# Side-chain changes in a minibinder against G-protein-signaling modulator 2

The target was G-protein-signaling modulator 2 from Clupeocephala.

Target sequence: MESSCLDLALEGERLCKSGDYRVGVSFFESAIQVGTEDLQILSAIYSQLGNAYFHLQEYNKALEYHRHDLTLTRTIGDDLGEAKASGNLGNTLKLLGRYDEAVVCCQRHLDITRAMYDKVGHLLVVSQNNKDLF

Starting binder: MEKERLSKEKVREIVTKALSERYGGVEIFDFMMLEDEEGEEYYSLTLKKKNSDKEYLVQIFEDVENELLILPMPPEEELLR

Predicted structure:
């Protein structure tokens, strides 16, 4: 074996960041075939595969990987990862016209985020029209 | 309500600019438009410091005056380090 799962995943990430989603996907899928015992790495791979397939407009594949990521993040207790996977899944379901399912995922995304920041941090308010002073 | 809601692309532009201007050491990604159980649109994005694996998930809500409410923001010092 000449490349580790992490090495392949990092190259996939670099390619996707540069906009080369098709080649990036092949590196992520190779990383899965090599495998890893680090479930955080596997979750990151699933998440990025879901996003890459979404950009390629292969929404059923995007849905598949975001479901894998949701299952994995729940299993390992990764609250941030679960929130991200729920939001991504909801967005993908919306694109597929599966609105009732999408809303459930979006509500889960909101609920997890609120629980993580139970002692709410700062509110930042941004205005398009920083009201003209003069 | 008197004002038309901002487009997704406009919200992204405004939020990205505001956050980048305030916190030059952060990356912004995974911007999404989502819908709550009441049918109201909201947005999500992830903030990451450039030299850290620490990520922060924030949500954006548009009020009736087209102001964008971004919460929950982490303590400012965490983003400036």

All structures and binding outcomes described here were computed, and none was measured.

## Glutamate in place of Lys3 and Leu34, phenylalanine in place of Leu69

In the starting binder, the first template, Lys3 had no stable contact, Leu34 lay against target Gly87, Asn91, Cys106 and His109, and Leu69 met target Leu123. The mutant ranked far lower and could not be placed reliably. Burying a charge at position 34 may have been responsible, but the changes were not separated.

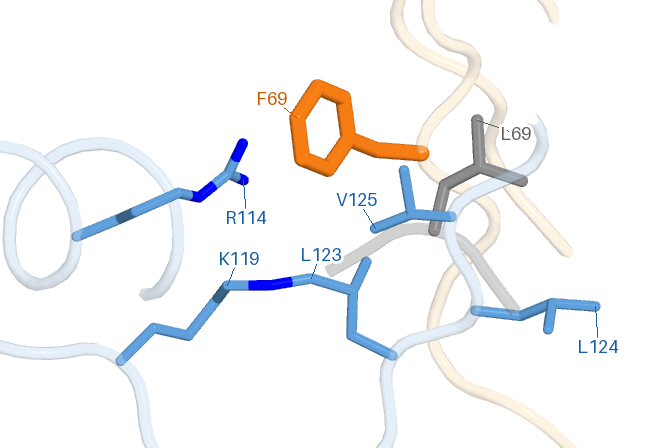
Phenylalanine in place of Leu69 near target Leu123, with the old side chain gray, the new orange and target residues blue. Only one of the repeated predictions is pictured each time, with dashes for its possible hydrogen bonds; the text counts only contacts that most of the models share.

## Lysine in place of Glu55

Binder Glu55 formed a salt bridge with target Lys84. Lysine was predicted to impair binding severely. No dependable complex emerged, probably because attraction had become repulsion between two positive charges.

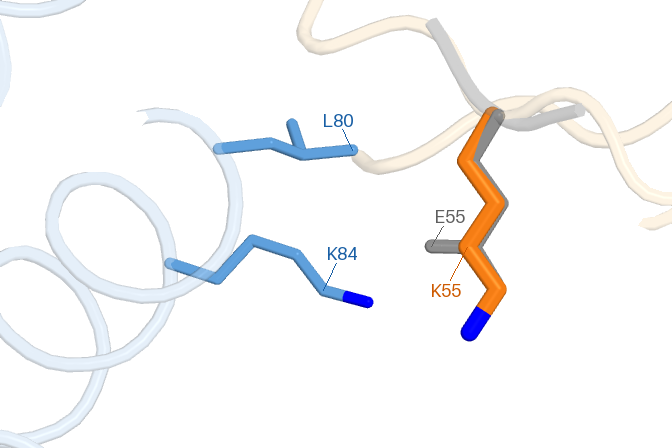
Lysine in place of Glu55, overlaid on the template's pose near target Leu80 and Lys84.

## Isoleucine in place of Leu6, methionine in place of Leu57, alanine in place of Leu68

Binder Leu6 grazed target Gln128, Leu57 nestled against target Leu80, Ala83 and Lys84, and Leu68 paired backbones with target Val126. This mutant scored far below the template, and its placement was uncertain. Flexible methionine may have fitted the helical patch poorly, although any of the changes could have contributed.

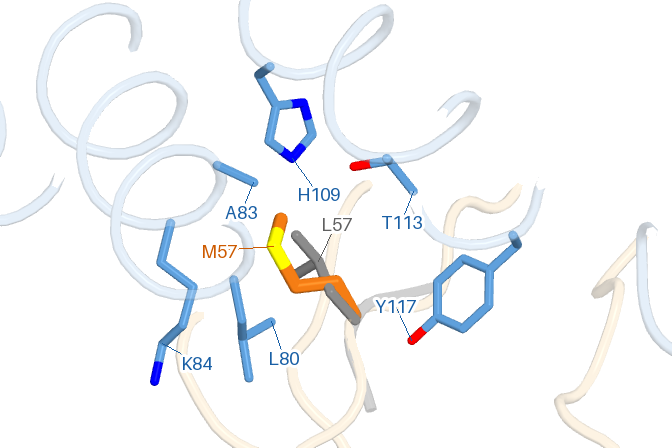
Methionine in place of Leu57, overlaid on the template's pose near target Leu80, Ala83 and Lys84.

## Aspartate in place of Glu37 and Glu76, serine in place of Ile70

Binder Glu37 touched target Val103 and Gln107, Ile70 paired backbones with target Leu124, and Glu76 brushed target His122. The ranking hardly moved, so the template stayed. Asp37 retained target Gln107, Ser70 met target Leu123, and Asp76 had no lasting partner. New hydrogen bonds to target Gln128 may have offset the losses.

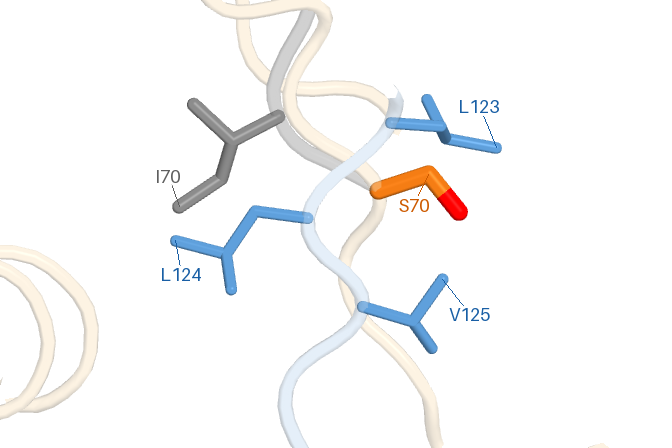
Serine in place of Ile70 near target Leu123 and Leu124, with the template overlaid on the new pose.

## Tryptophan in place of Arg22

Arg22, in the binder's first helix, rested on target Leu124. Tryptophan was expected to reduce affinity sharply, and gave no trustworthy binding mode. Its rigid rings perhaps could not fit where arginine's flexible chain had lain.

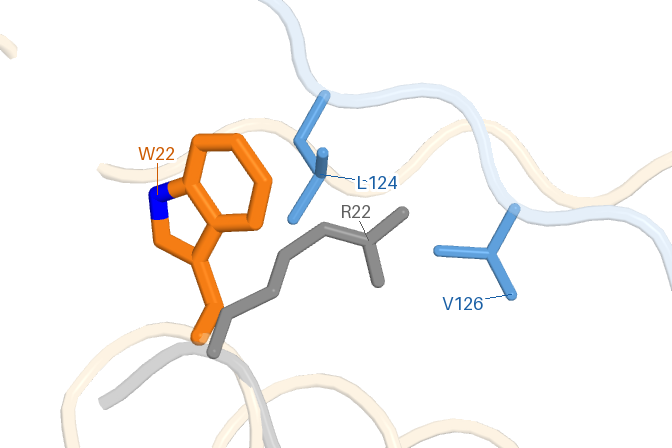
Tryptophan in place of Arg22, overlaid on the template's pose near target Leu124 and Val126.

## Methionine in place of Leu68

Leu68, in the binder's fifth strand, bonded to the backbone of target Val126. The mutant scored about level with the template and was not kept. Met68 lay against target Val125 while its neighbours lost contacts, suggesting an even trade.

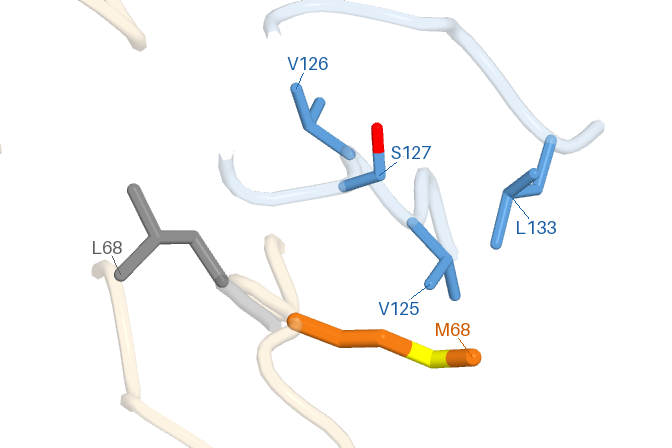
Methionine in place of Leu68 near target Val125 and Val126, with the template overlaid on the new pose.

## Threonine in place of Gln59, tyrosine in place of Phe61, aspartate in place of Glu67

Binder Gln59 touched target His109 and Leu110 and hydrogen-bonded to Thr113; Phe61 skimmed target Leu110, and Glu67 met target Val125. The mutant ranked higher and became the template.

Thr59 stayed against target Leu110 and Thr113, Tyr61 hydrogen-bonded to target Arg114, and Asp67 paired backbones with target Gln128. Binder Leu68 and Ile70 lost their backbone bonds, suggesting that the paired strands had slid along each other. Either this realignment or the added tyrosine hydroxyl could have helped, but no change was tested alone.

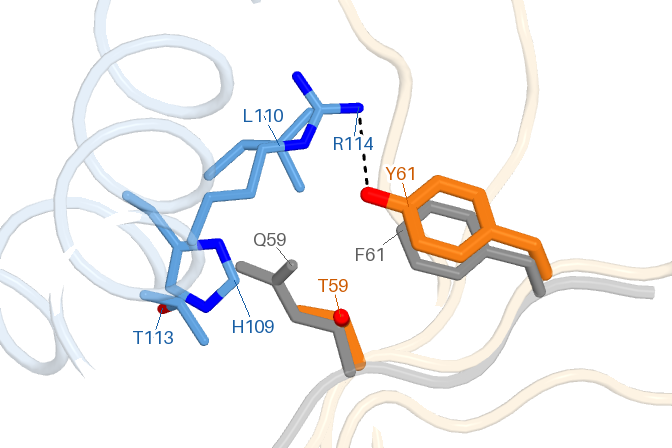
Threonine in place of Gln59 and tyrosine in place of Phe61, near target Leu110, Thr113 and Arg114.

## Glutamate in place of Leu68

Binder Leu68 now leaned on target Val125. Glutamate was predicted to improve binding and was carried forward. It kept that contact and reached target Ser127, while binder Ile70 also met target Val125. A polar tip may have suited this site, where nonpolar methionine had brought no gain in the earlier template.

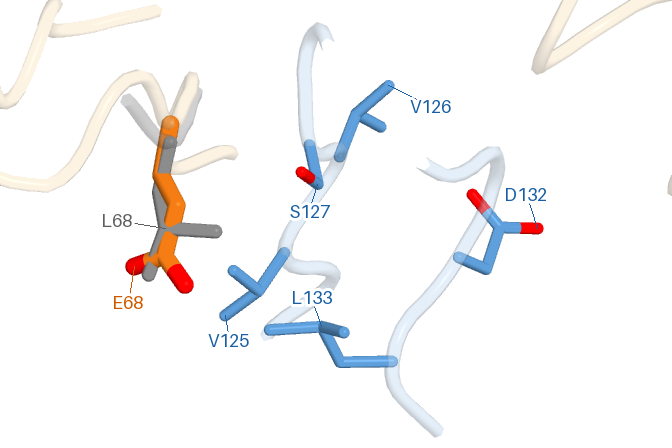
Glutamate in place of Leu68, near target Val125 and Ser127.

## Asparagine in place of Ser20

Ser20, in the binder's first helix, made no consistent target contact. Predicted affinity was essentially unchanged, and the template stood. Asn20 likewise found no partner, as might be expected away from the interface.

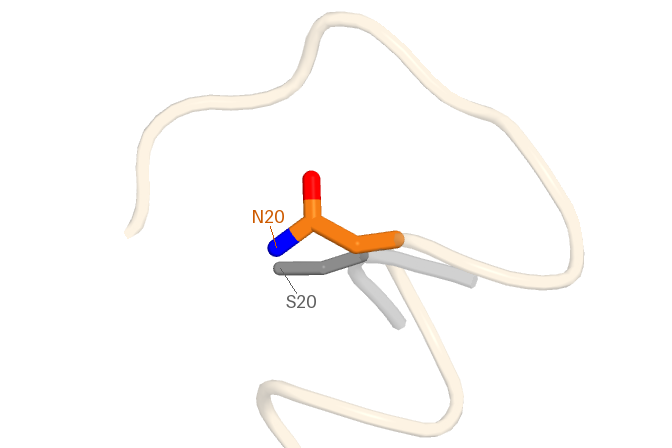
Asparagine in place of Ser20, with no target residue close enough to draw.

## Glutamine in place of Tyr23

On the same helix, binder Tyr23 hydrogen-bonded to target His122. With glutamine, the design ranked far lower. The contact disappeared, plausibly because glutamine, though able to form hydrogen bonds, lacked tyrosine's reach and rigidity.

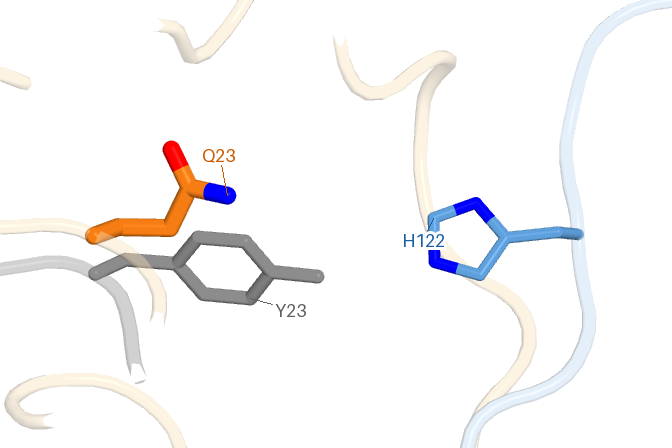
Glutamine in place of Tyr23, near target His122.

## Asparagine in place of Pro72

Pro72, in the binder's fifth strand, sat against target Leu123. The mutant scored above the template and replaced it. Asn72 touched the same residue, so contacts did not explain the gain. Removing proline's ring may have let the strand adopt a more regular shape.

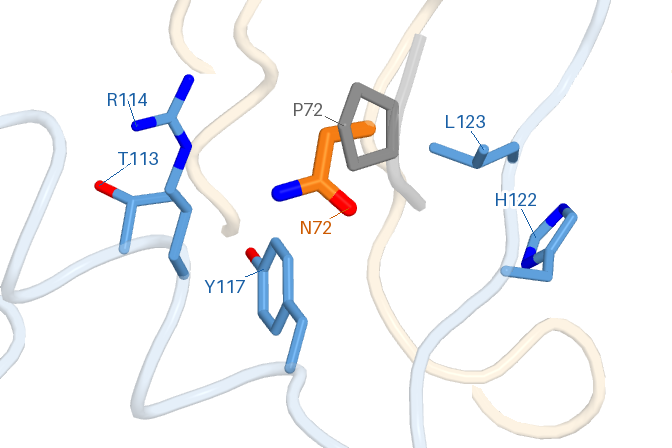
Asparagine in place of Pro72, near target Tyr117 and Leu123.

## Glutamine in place of Leu69

Binder Leu69 by now paired backbones with target Val126. A large reduction in affinity was expected from glutamine. Gln69 still hydrogen-bonded to that backbone, but the binder shifted, and its Ala18, Arg22 and Tyr23 lost their target contacts. Leucine's hydrophobic side chain had probably helped seat the first helix.

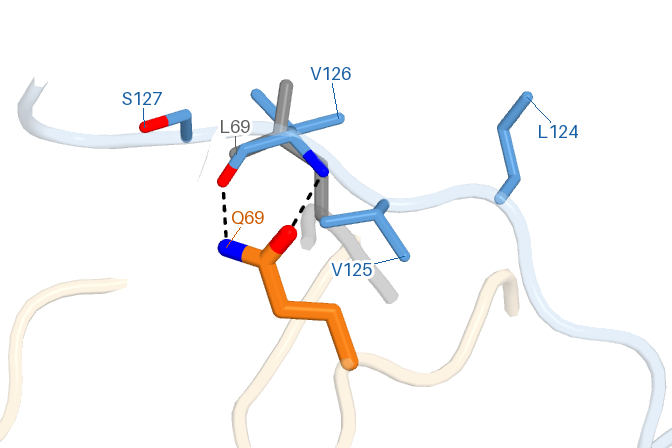
Glutamine in place of Leu69 near target Val125 and Val126, with the template overlaid on the new pose.

## Arginine in place of Glu37

Glu37, in a binder loop, touched target Val103 and Gln107. Arginine ranked about equally and was not adopted. It lost the valine contact but kept a backbone hydrogen bond to target Gln107, suggesting that charge mattered little here.

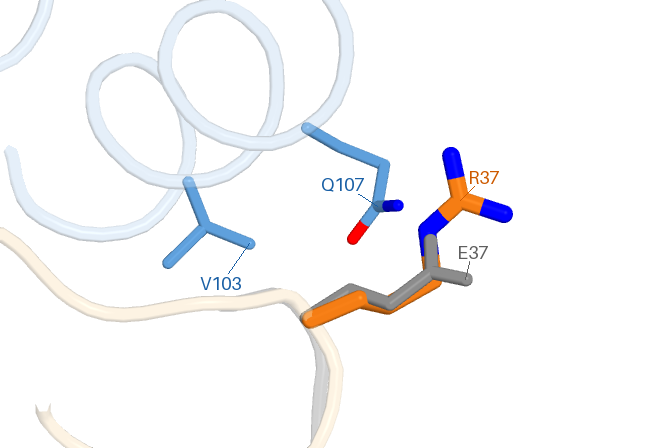
Arginine in place of Glu37, near target Val103 and Gln107.

## Lysine in place of Leu71

Binder Leu71 both pressed against target Leu124 and paired with its backbone. Lysine was predicted to impair binding greatly. It still touched that leucine, but the pairing vanished, as did the contacts of binder Ala18, Arg22 and Tyr23. A charge likely disrupted this hydrophobic junction.

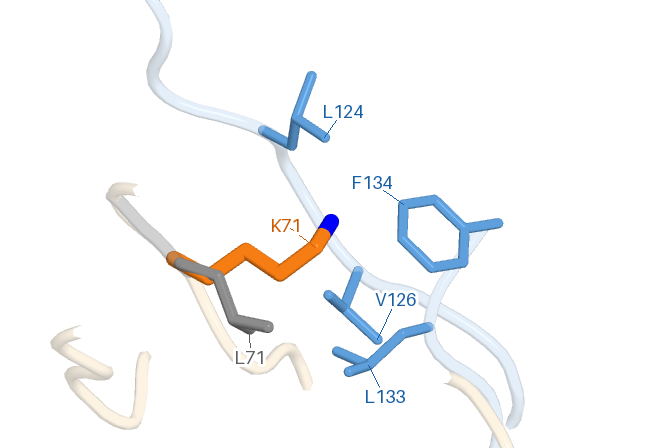
Lysine in place of Leu71, near target Leu124 and Val126.

## Phenylalanine in place of Leu19, arginine in place of Met32, tryptophan in place of Glu35

Binder Met32 covered target Gly87 and Asn91, whereas Leu19 only grazed target Leu124, and Glu35 target Val103 and Cys106. The mutant scored far below the template. In a shifted complex, Phe19 had no regular contact, Arg32 hydrogen-bonded to target Asn88, and Trp35 met target Lys94. Added bulk may have displaced the binder, though no single change could be blamed.

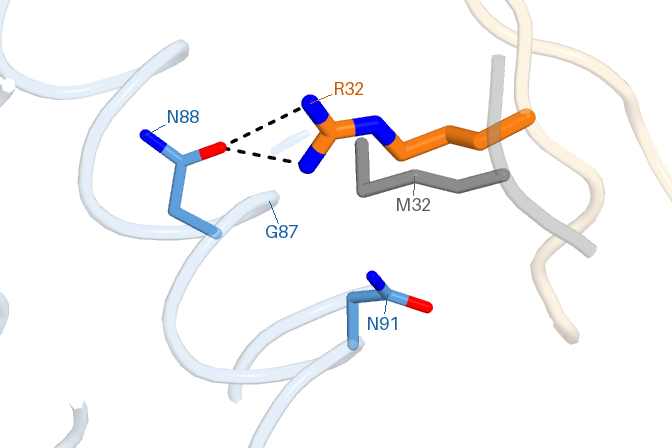
Arginine in place of Met32, near target Gly87, Asn88 and Asn91.

## Tyrosine in place of Ile70

Binder Ile70 lay across target Leu123 and Val125. Tyrosine left expected affinity much the same and was not retained. It touched both residues, so this face of the strand apparently had room for a ring.

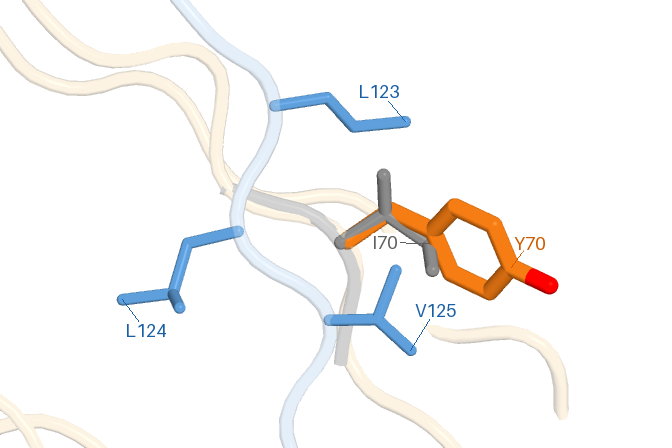
Tyrosine in place of Ile70, near target Leu123 and Val125.

## The final design and what the predictions favored

The best design ranked far higher than the start. It carried threonine in place of Gln59, tyrosine in place of Phe61, aspartate in place of Glu67, glutamate in place of Leu68 and asparagine in place of Pro72.

Final binder: MEKERLSKEKVREIVTKALSERYGGVEIFDFMMLEDEEGEEYYSLTLKKKNSDKEYLVTIYEDVENDELILNMPPEEELLR

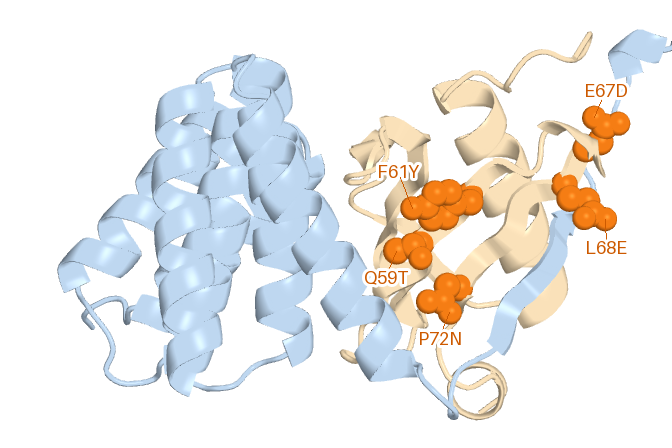
The final complex, with the target pale blue, the binder pale orange and the changed side chains as orange spheres.

The predictions favored a binder strand pairing through positions 67, 69, 71 and 73 with target Gln128, Val126, Leu124 and His122, supported by binder Ala18, flexible Arg22 and hydrogen-bonding Tyr23. Along that strand they preferred leucine at 69 and 71, glutamate at 68 and asparagine over proline at 72.

Against the target's helices, the favored binder kept hydrophobic Met32, Leu34 and Leu57, hydrogen bonds from Tyr42 and Ser44 to target His109, and acidic Glu55 opposite target Lys84. Binder Thr59, Tyr61 and Asp67 were supported only as a group, and the Tyr61 hydrogen bond did not persist in the final model.

Binder positions 20, 37 and 70 tolerated the alternatives tried. The predictions argued against a positive charge at 55, polar or charged replacements at 69 and 71, a bulky ring at 22 and a shorter side chain at 23.